User: Which surface does this nanobody cover? Its target is a secretion system C-terminal sorting domain-containing protein from a Flavobacteriales bacterium.

Target: MDSSEIDLRISPNPANDYINVEVDFKSQPSEIVLISERGYIYFKKDISSIRSSQEFTVDISTVPAGKYLVTVVNGKTYTTPQKLVVVR

Starting nanobody: QVQLQESGGGLVQAGGSLRLSCAASGSTFSILLMGWYRQAPGKEREFVAAIIGETITEYADSVKGRFTISRDNAKNTVYLQMNSLKPEDTAVYYCAVLLVTGLLKFYWGQGTQVTVSS

Predicted structure:
């Protein structure tokens, strides 16, 4: 079983320079990742200091406009990917 | 650490069908993406289709409506049903997986040849 047990909430969507993220973790998170629909990794950020259920902001100003999937990983598993549209 | 076993390629007439499969074995890591990419001679490798997570499917525009990707989660196996094949679909088809290993990393299969004759 490789499906995620961790909820991930993201706003706003569409987004411009930042997203607010809330993750309900069962284990220590490692990274938040923005992946293109074709599987290329456009952005990742170490969030290993973030505690469970804490809302935090991610600066995505370097991410080109487009459609992405956002997930959080913890070394074993991933949150259910969430669709994100970045507008510029 | 992960092994990818591809099958289902071959020679087929235009308008025909093939079903590719790829089993991922030898790893306890979660698989975020399973997908298919292809490369024709003299061209760059291009995206064909992927399942991301367990349910999100994506297709290249050139194959939408003709190809269907599916995944058997119990067996960590991905399938590509290719219908209404055209000569321009001729390529080596690669299975790829994106593993969660602390760092996200792609692993690639050996490739299987698909040849579509007119």
């Amino acid at each position: 079983m490789d499906s995620s047990e961790i909820d991930l909430r993201i706003s706003p969507n569409p987004a411009n320079d930042y997203i607010n993220v809330e993750v309900d973790f069962k284990s220590q998170p490692s990274e938040i990742v923005l992946i293109s629909e074709r599987g290329y990794i456009y952005f990742k950020k170490d969030i290993s200091s973030i505690r469970s259920s804490q809302e935090f902001t991610v600066d995505i100003s370097t991410v080109p406009a487009g459609k992405y999937l956002v997930t959080v990983v913890n070394g074993k598993t991933y949150t259910t990917p969430q669709k994100l549209v970045v507008v510029r | 650490q992960v092994q990818l076993q591809e099958s289902g390629g071959g020679l087929v007439q235009a308008g025909g069908s093939l079903r590719l499969s790829c089993a991922a074995s030898g790893s306890t890591f979660s698989i975020l993406l399973m997908g298919w990419y292809r490369q024709a001679p003299g061209k760059e490798r291009e995206f064909v289709a992927a399942i991301i997570g367990e349910t999100i499917t994506e297709y290249a525009d050139s194959v939408k409506g003709r190809f269907t990707i599916s995944r058997d989660n119990a067996k960590n196996t991905v399938y590509l049903q290719m219908n209404s094949l055209k000569p321009e679909d001729t390529a080596v088809y690669y299975c790829a997986v994106l593993l969660v290993t602390g760092l996200l990393k792609f692993y690639w299969g050996q490739g299987t040849q698909v040849t579509v004759s007119s």

Expert: It covers a hydrophobic strand face, including target V33, I35, L69 and V73, and the adjoining loops around R38 and Y78. Every structure here is modelled, and each effect on binding comes from a computed interface score rather than a measurement.

User: Take S30N with L104N. Binder S30 hydrogen-bonds to target K76, while binder L104 rests on target V33 and I41.

Expert: The pair is predicted to be tolerated, without gain, so the start remains the working design. Binder N30 keeps one bond to target K76, and binder N104 bonds to target K44, perhaps offsetting lost packing.

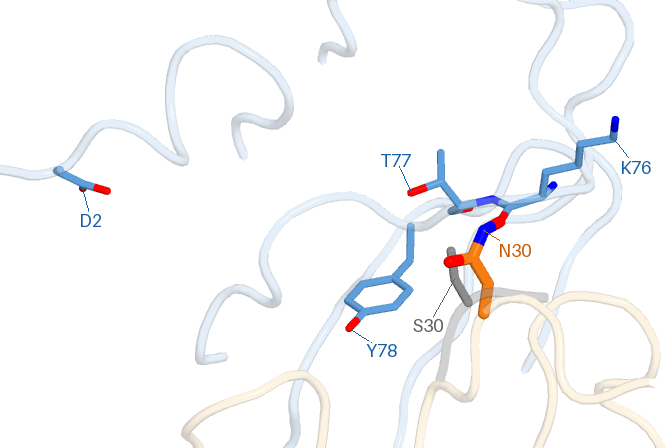
S30N near target K76, T77 and Y78, with the old side chain gray, the new one orange and target residues blue. Dashes in these pictures mark polar contacts in a single prediction; the text counts only contacts that most of the models share.

User: What about L32S? This CDR1 leucine lies against target I35 and Y78.

Expert: It is inferior by the score. No reliable pose emerges, but serine is probably too small and polar for that hydrophobic patch.

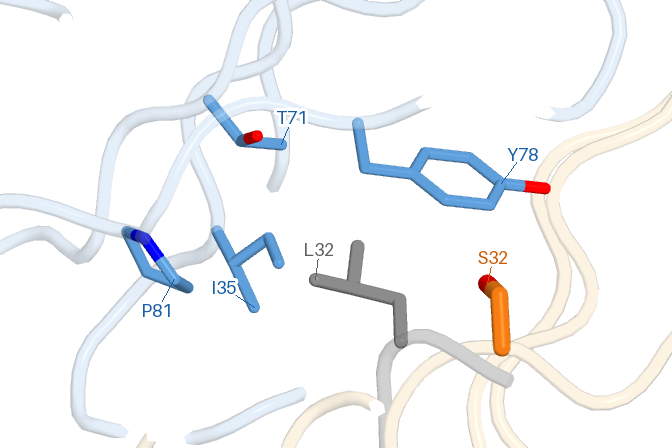
L32S beside target I35, T71 and Y78.

User: And L33F with V100R? Binder L33 touches target G39, and binder V100 meets target V73 and K76 through Y78.

Expert: By the model, this variant is less likely to bind. Its placement is uncertain, and either larger side chain might crowd the interface.

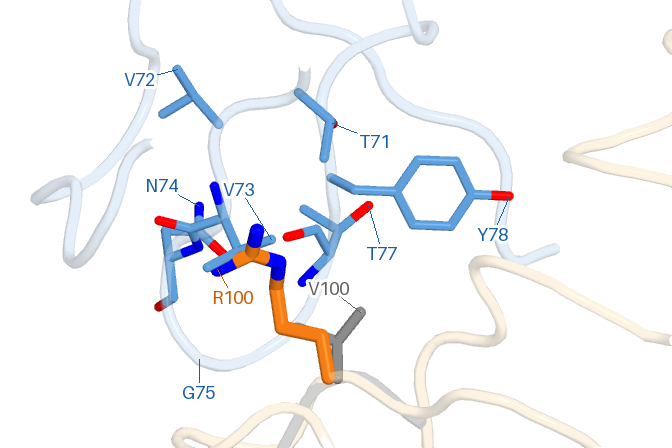
V100R, laid onto the earlier design's pose, near target V73, T77 and Y78.

User: How do I31Y and G102S fare? The backbone of binder I31 bonds to target Y78, and binder G102 grazes target G75.

Expert: They leave the score about level and are not kept. Both new residues only brush the target, which suggests peripheral positions.

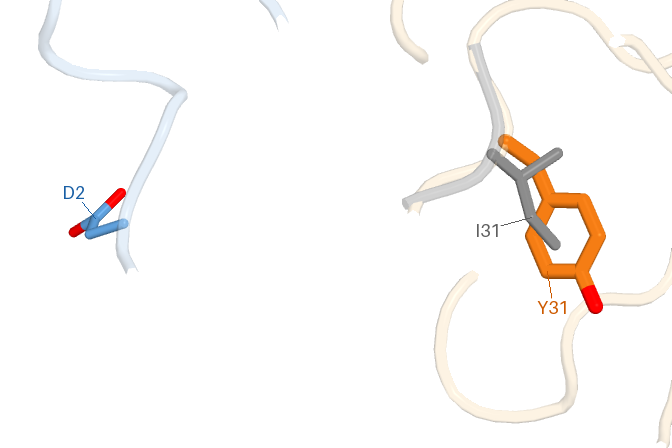
I31Y with target D2.

User: Consider F29L, S30H and L32F. Binder F29 has no steady partner, while the other two contact target K76, Y78 and I35.

Expert: The combination is predicted to be damaging. With no dependable pose, contacts cannot tell us which substitution is responsible.

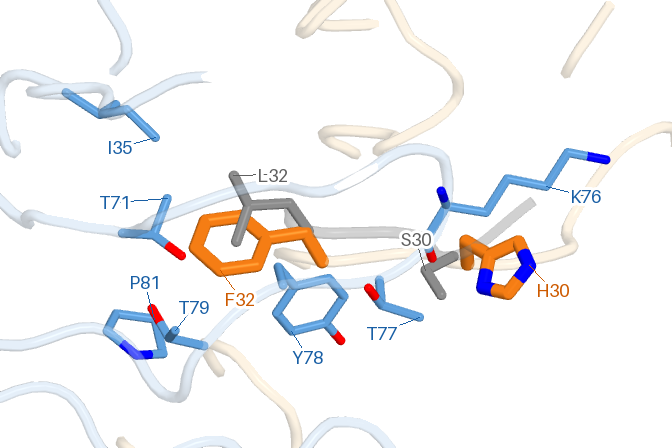
L32F and S30H near target I35, K76 and Y78.

User: What of S30Y, L98F and G102D? Binder S30 bonds to target K76, L98 skims target I35 and G39, and binder G102 skims target G75.

Expert: This round is inferior by the score. The model cannot place the variant confidently; added aromatic bulk is one possible cause.

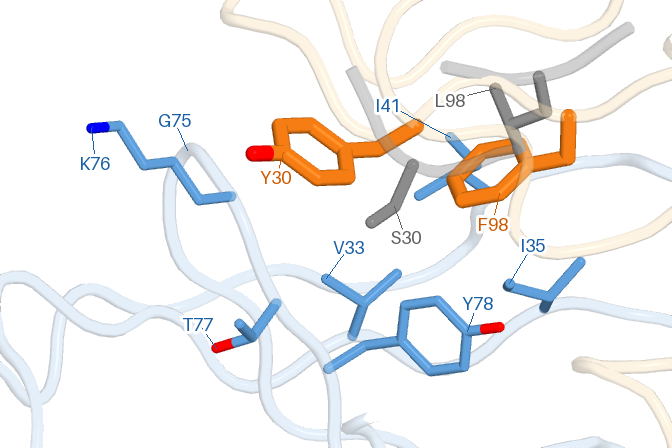
S30Y and L98F near target I35, I41, K76 and Y78.

User: And I52S, in CDR2, where isoleucine leans on target E37 and L69?

Expert: It is predicted to be tolerated, though it is not carried forward. Serine makes little contact, but a new salt bridge from binder E58 to target K83 and extra packing elsewhere may compensate.

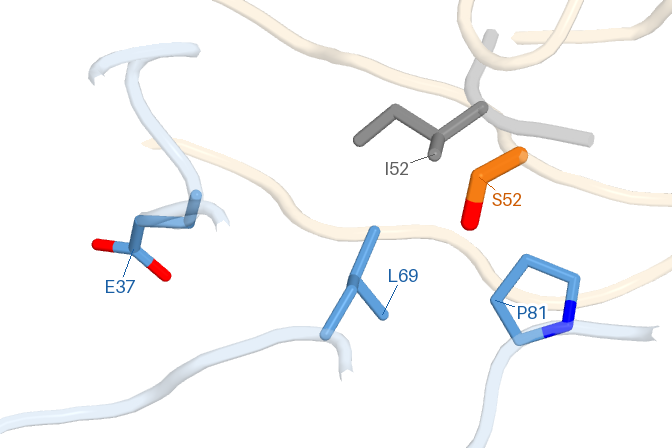
I52S beside target E37, L69 and P81.

User: What about I56K, V100A and T101D? Binder I56 covers target L69 and P81, binder V100 sits against target V73 and its following loop, and binder T101 grazes target G75.

Expert: Together they make binding less likely, by the model. The pose is unresolved. A charged lysine on a hydrophobic patch could be costly, but no substitution is isolated here.

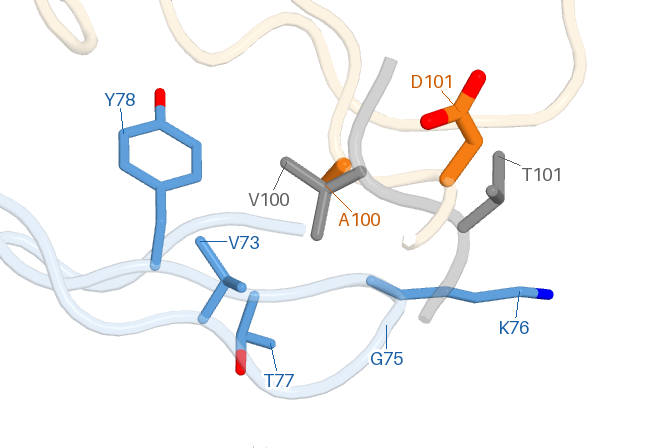
V100A and T101D near target V73, G75 and Y78.

User: How about E58I with G102R? Binder E58 lies against target E37, also an acid, and binder G102 hardly reaches target G75.

Expert: The pair is superior by the score and enters the working design. Binder I58 still touches target E37, binder R102 makes little contact, and binder I52 and F106 gain packing on target I35 and I41. Relief of charge repulsion is a plausible reason, though the two substitutions are not separated.

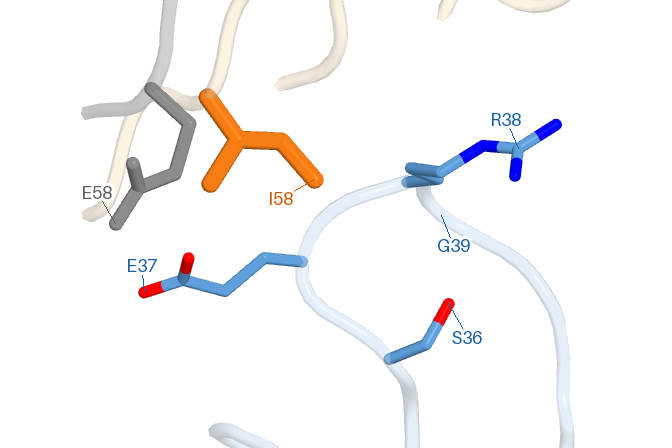
E58I beside target S36, E37, R38 and G39.

User: On that background, take S30Q, V100W and L104M. Binder S30 and V100 contact the target loop around K76, and binder L104 covers target V33 and I41.

Expert: These are predicted to be severely damaging. No trustworthy pose results; tryptophan may be too large for the space valine occupies.

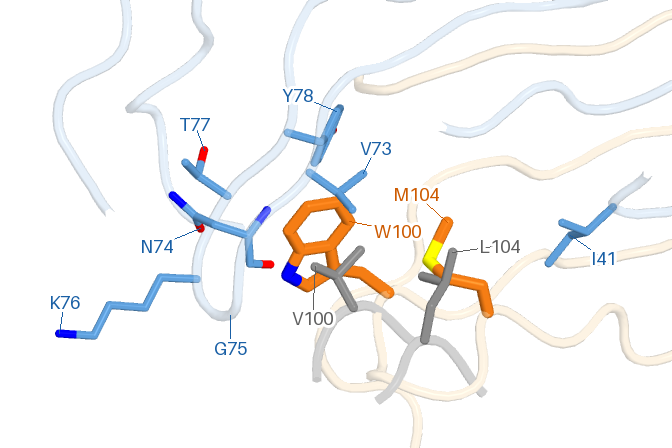
V100W and L104M near target I41, V73 and Y78.

User: And V100A alone? The valine now touches target V73 and G75 through Y78.

Expert: It is predicted to be advantageous and is kept. Alanine retains contact with target V73, T77 and Y78, and its backbone hydrogen-bonds to the backbones of target G75 and K76. The smaller side chain seems to let the loops draw closer. This suggests that the earlier loss involving V100A comes from its companions, although the background differs.

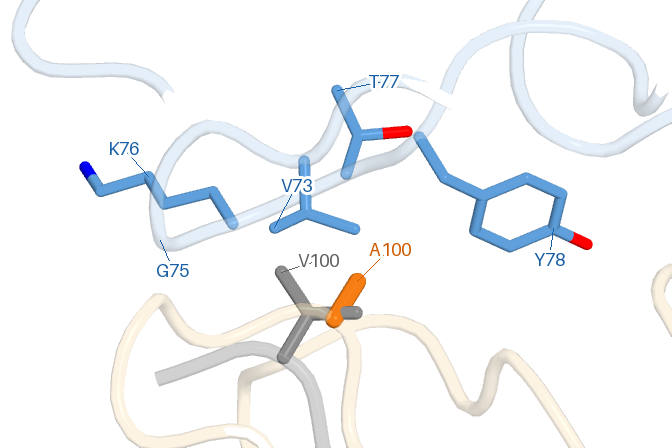
V100A against target V73 and G75 through Y78.

User: What do G53A, T101E and L103R do? The old residues only brush the target: glycine at Y78 and P81, threonine at V73 and G75, leucine at K44.

Expert: By the model, this variant is more likely to bind, and it becomes the working design. Binder A53 settles against target Y78 and P81, binder R103 meets target E31, and binder E101 stays marginal. The backbone of binder L104 also gains a bond to target E31. A methyl filling a gap and a positive charge near an acid may both help, but neither is tested alone.

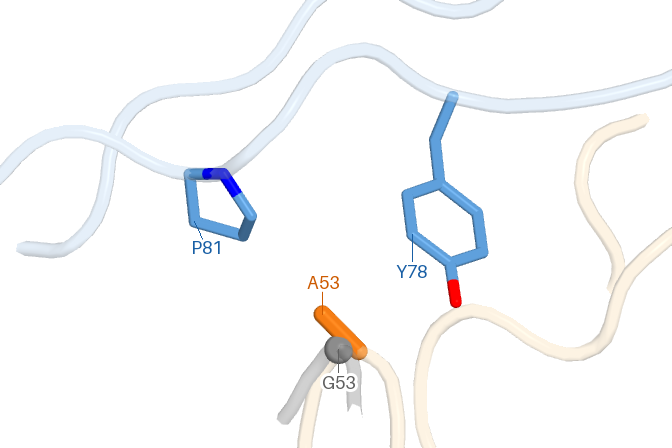
G53A beside target Y78 and P81.

User: Consider I31M with I58N. Binder I31 now just grazes target Y78, and binder I58 lightly touches target S36, E37 and G39.

Expert: The result is far inferior by the score. Binder N58 gains a hydrogen bond to the backbone of target E37, and binder M31 remains peripheral. However, binder Y37 and F47 lose contacts with target G39, and binder L32 loses target T71. The new bond may come at the price of a poorer overall fit.

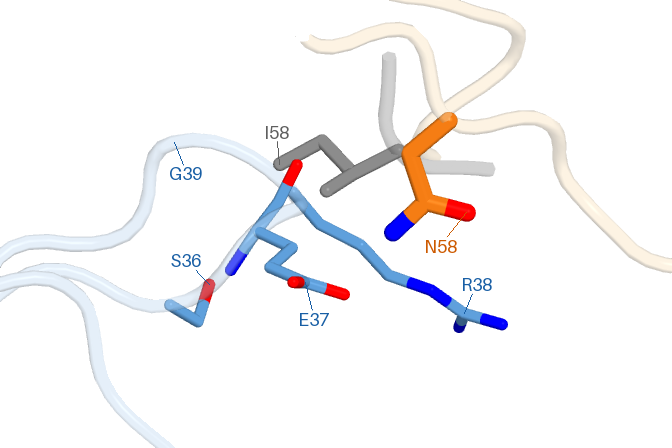
I58N beside target S36, E37, R38 and G39.

User: What about I31L, Y59R and A100D? Binder I31 and Y59 skim target Y78 and E37 respectively, while binder A100 nestles against target V73 and the G75 loop.

Expert: Binding is much less likely, by the model. There is no reliable pose, but aspartate would plausibly bury a charge in the snug alanine site.

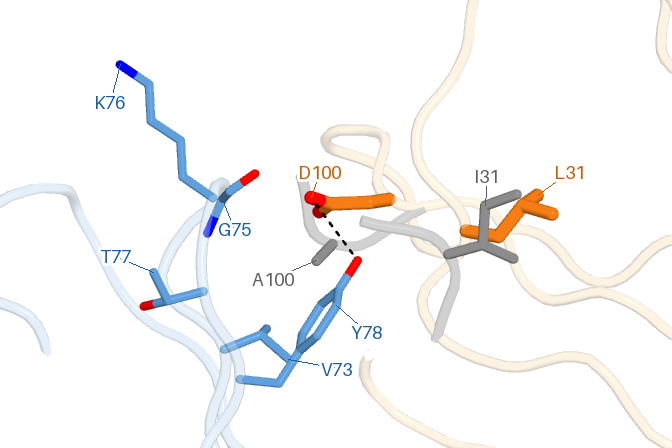
A100D and I31L near target V73, G75, K76 and Y78.

User: And L32N, A53T and E101L? Binder L32 contacts target I35, T71 and Y78, binder A53 meets target Y78 and P81, and binder E101 lies loosely by target G75.

Expert: The set is predicted to be highly damaging, and its pose is uncertain. As with L32S, a polar replacement for leucine may be at fault, though the other substitutions could contribute.

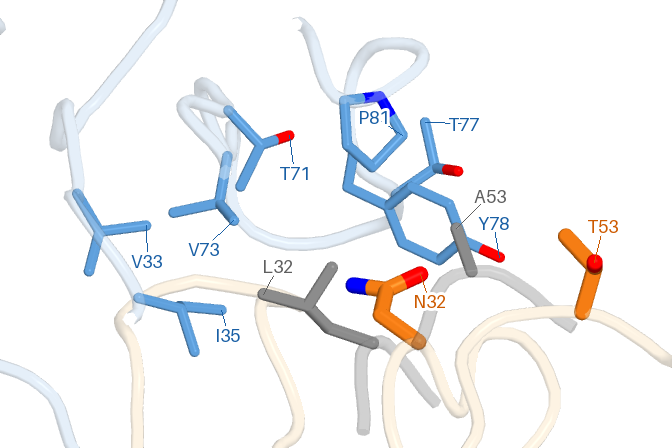
L32N and A53T, laid onto the earlier design's pose, near target I35, T71, Y78 and P81.

User: How does L104D fare? This leucine rests on target V33 and V73, and its backbone bonds to target E31 and K44.

Expert: By the score, it is greatly inferior. Aspartate keeps only a faint contact with target K44, and binder S30 loses bonds to target K76 and T77. Since asparagine here is tolerated in an earlier pair, lost packing may not be the whole explanation. The negative charge near target E31, or the changed background, could matter.

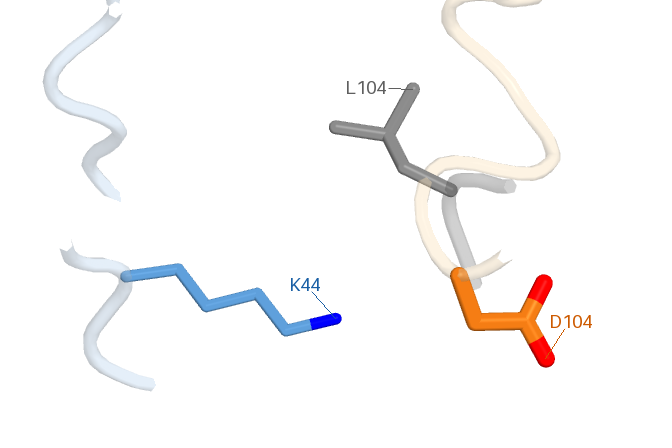
L104D near target K44, with the old binder laid onto the new pose.

User: Which design comes out best overall?

Expert: The one carrying G53A, E58I, V100A, T101E, G102R and L103R. It is far superior to the start by the score, and its predicted interface is moderately confident.

Final nanobody: QVQLQESGGGLVQAGGSLRLSCAASGSTFSILLMGWYRQAPGKEREFVAAIIAETITIYADSVKGRFTISRDNAKNTVYLQMNSLKPEDTAVYYCAVLLAERRLKFYWGQGTQVTVSS

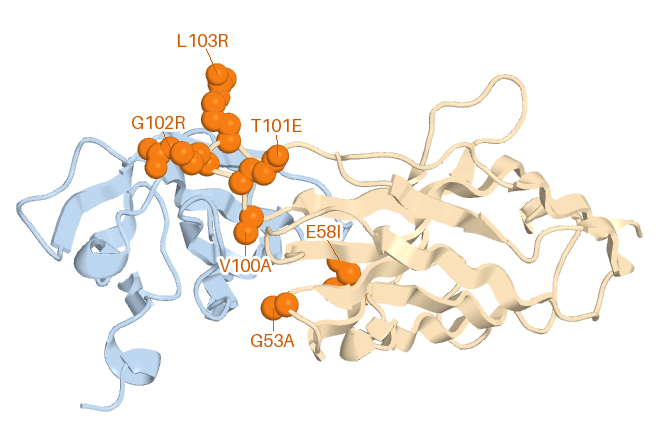
The final complex, with the target pale blue, the binder pale orange and side chains that differ from the start as orange spheres.

User: What does this target want from a binder?

Expert: The predictions favor hydrophobic cover for the strand face: binder L32 on target I35 and Y78, binder I56 on target L69 and P81, and binder L104 on target V33 and V73. Along the target loop from G75 to P81, they favor small side chains, with binder S30 and A100 making backbone hydrogen bonds and binder A53 packing closely. The binder's framework Y37 and F47 hold the target loop around G39.

Near the target's acids E37 and E31, the favored binder residues are a nonpolar I58 and a positive R103, though both arrive with other substitutions. Binder positions 31, 52 and 102 appear more forgiving. The clearest things to avoid in the binder are serine at 32 and aspartate at 104. Bulk or charge at 100 also looks unfavorable, but that evidence comes only from combined substitutions.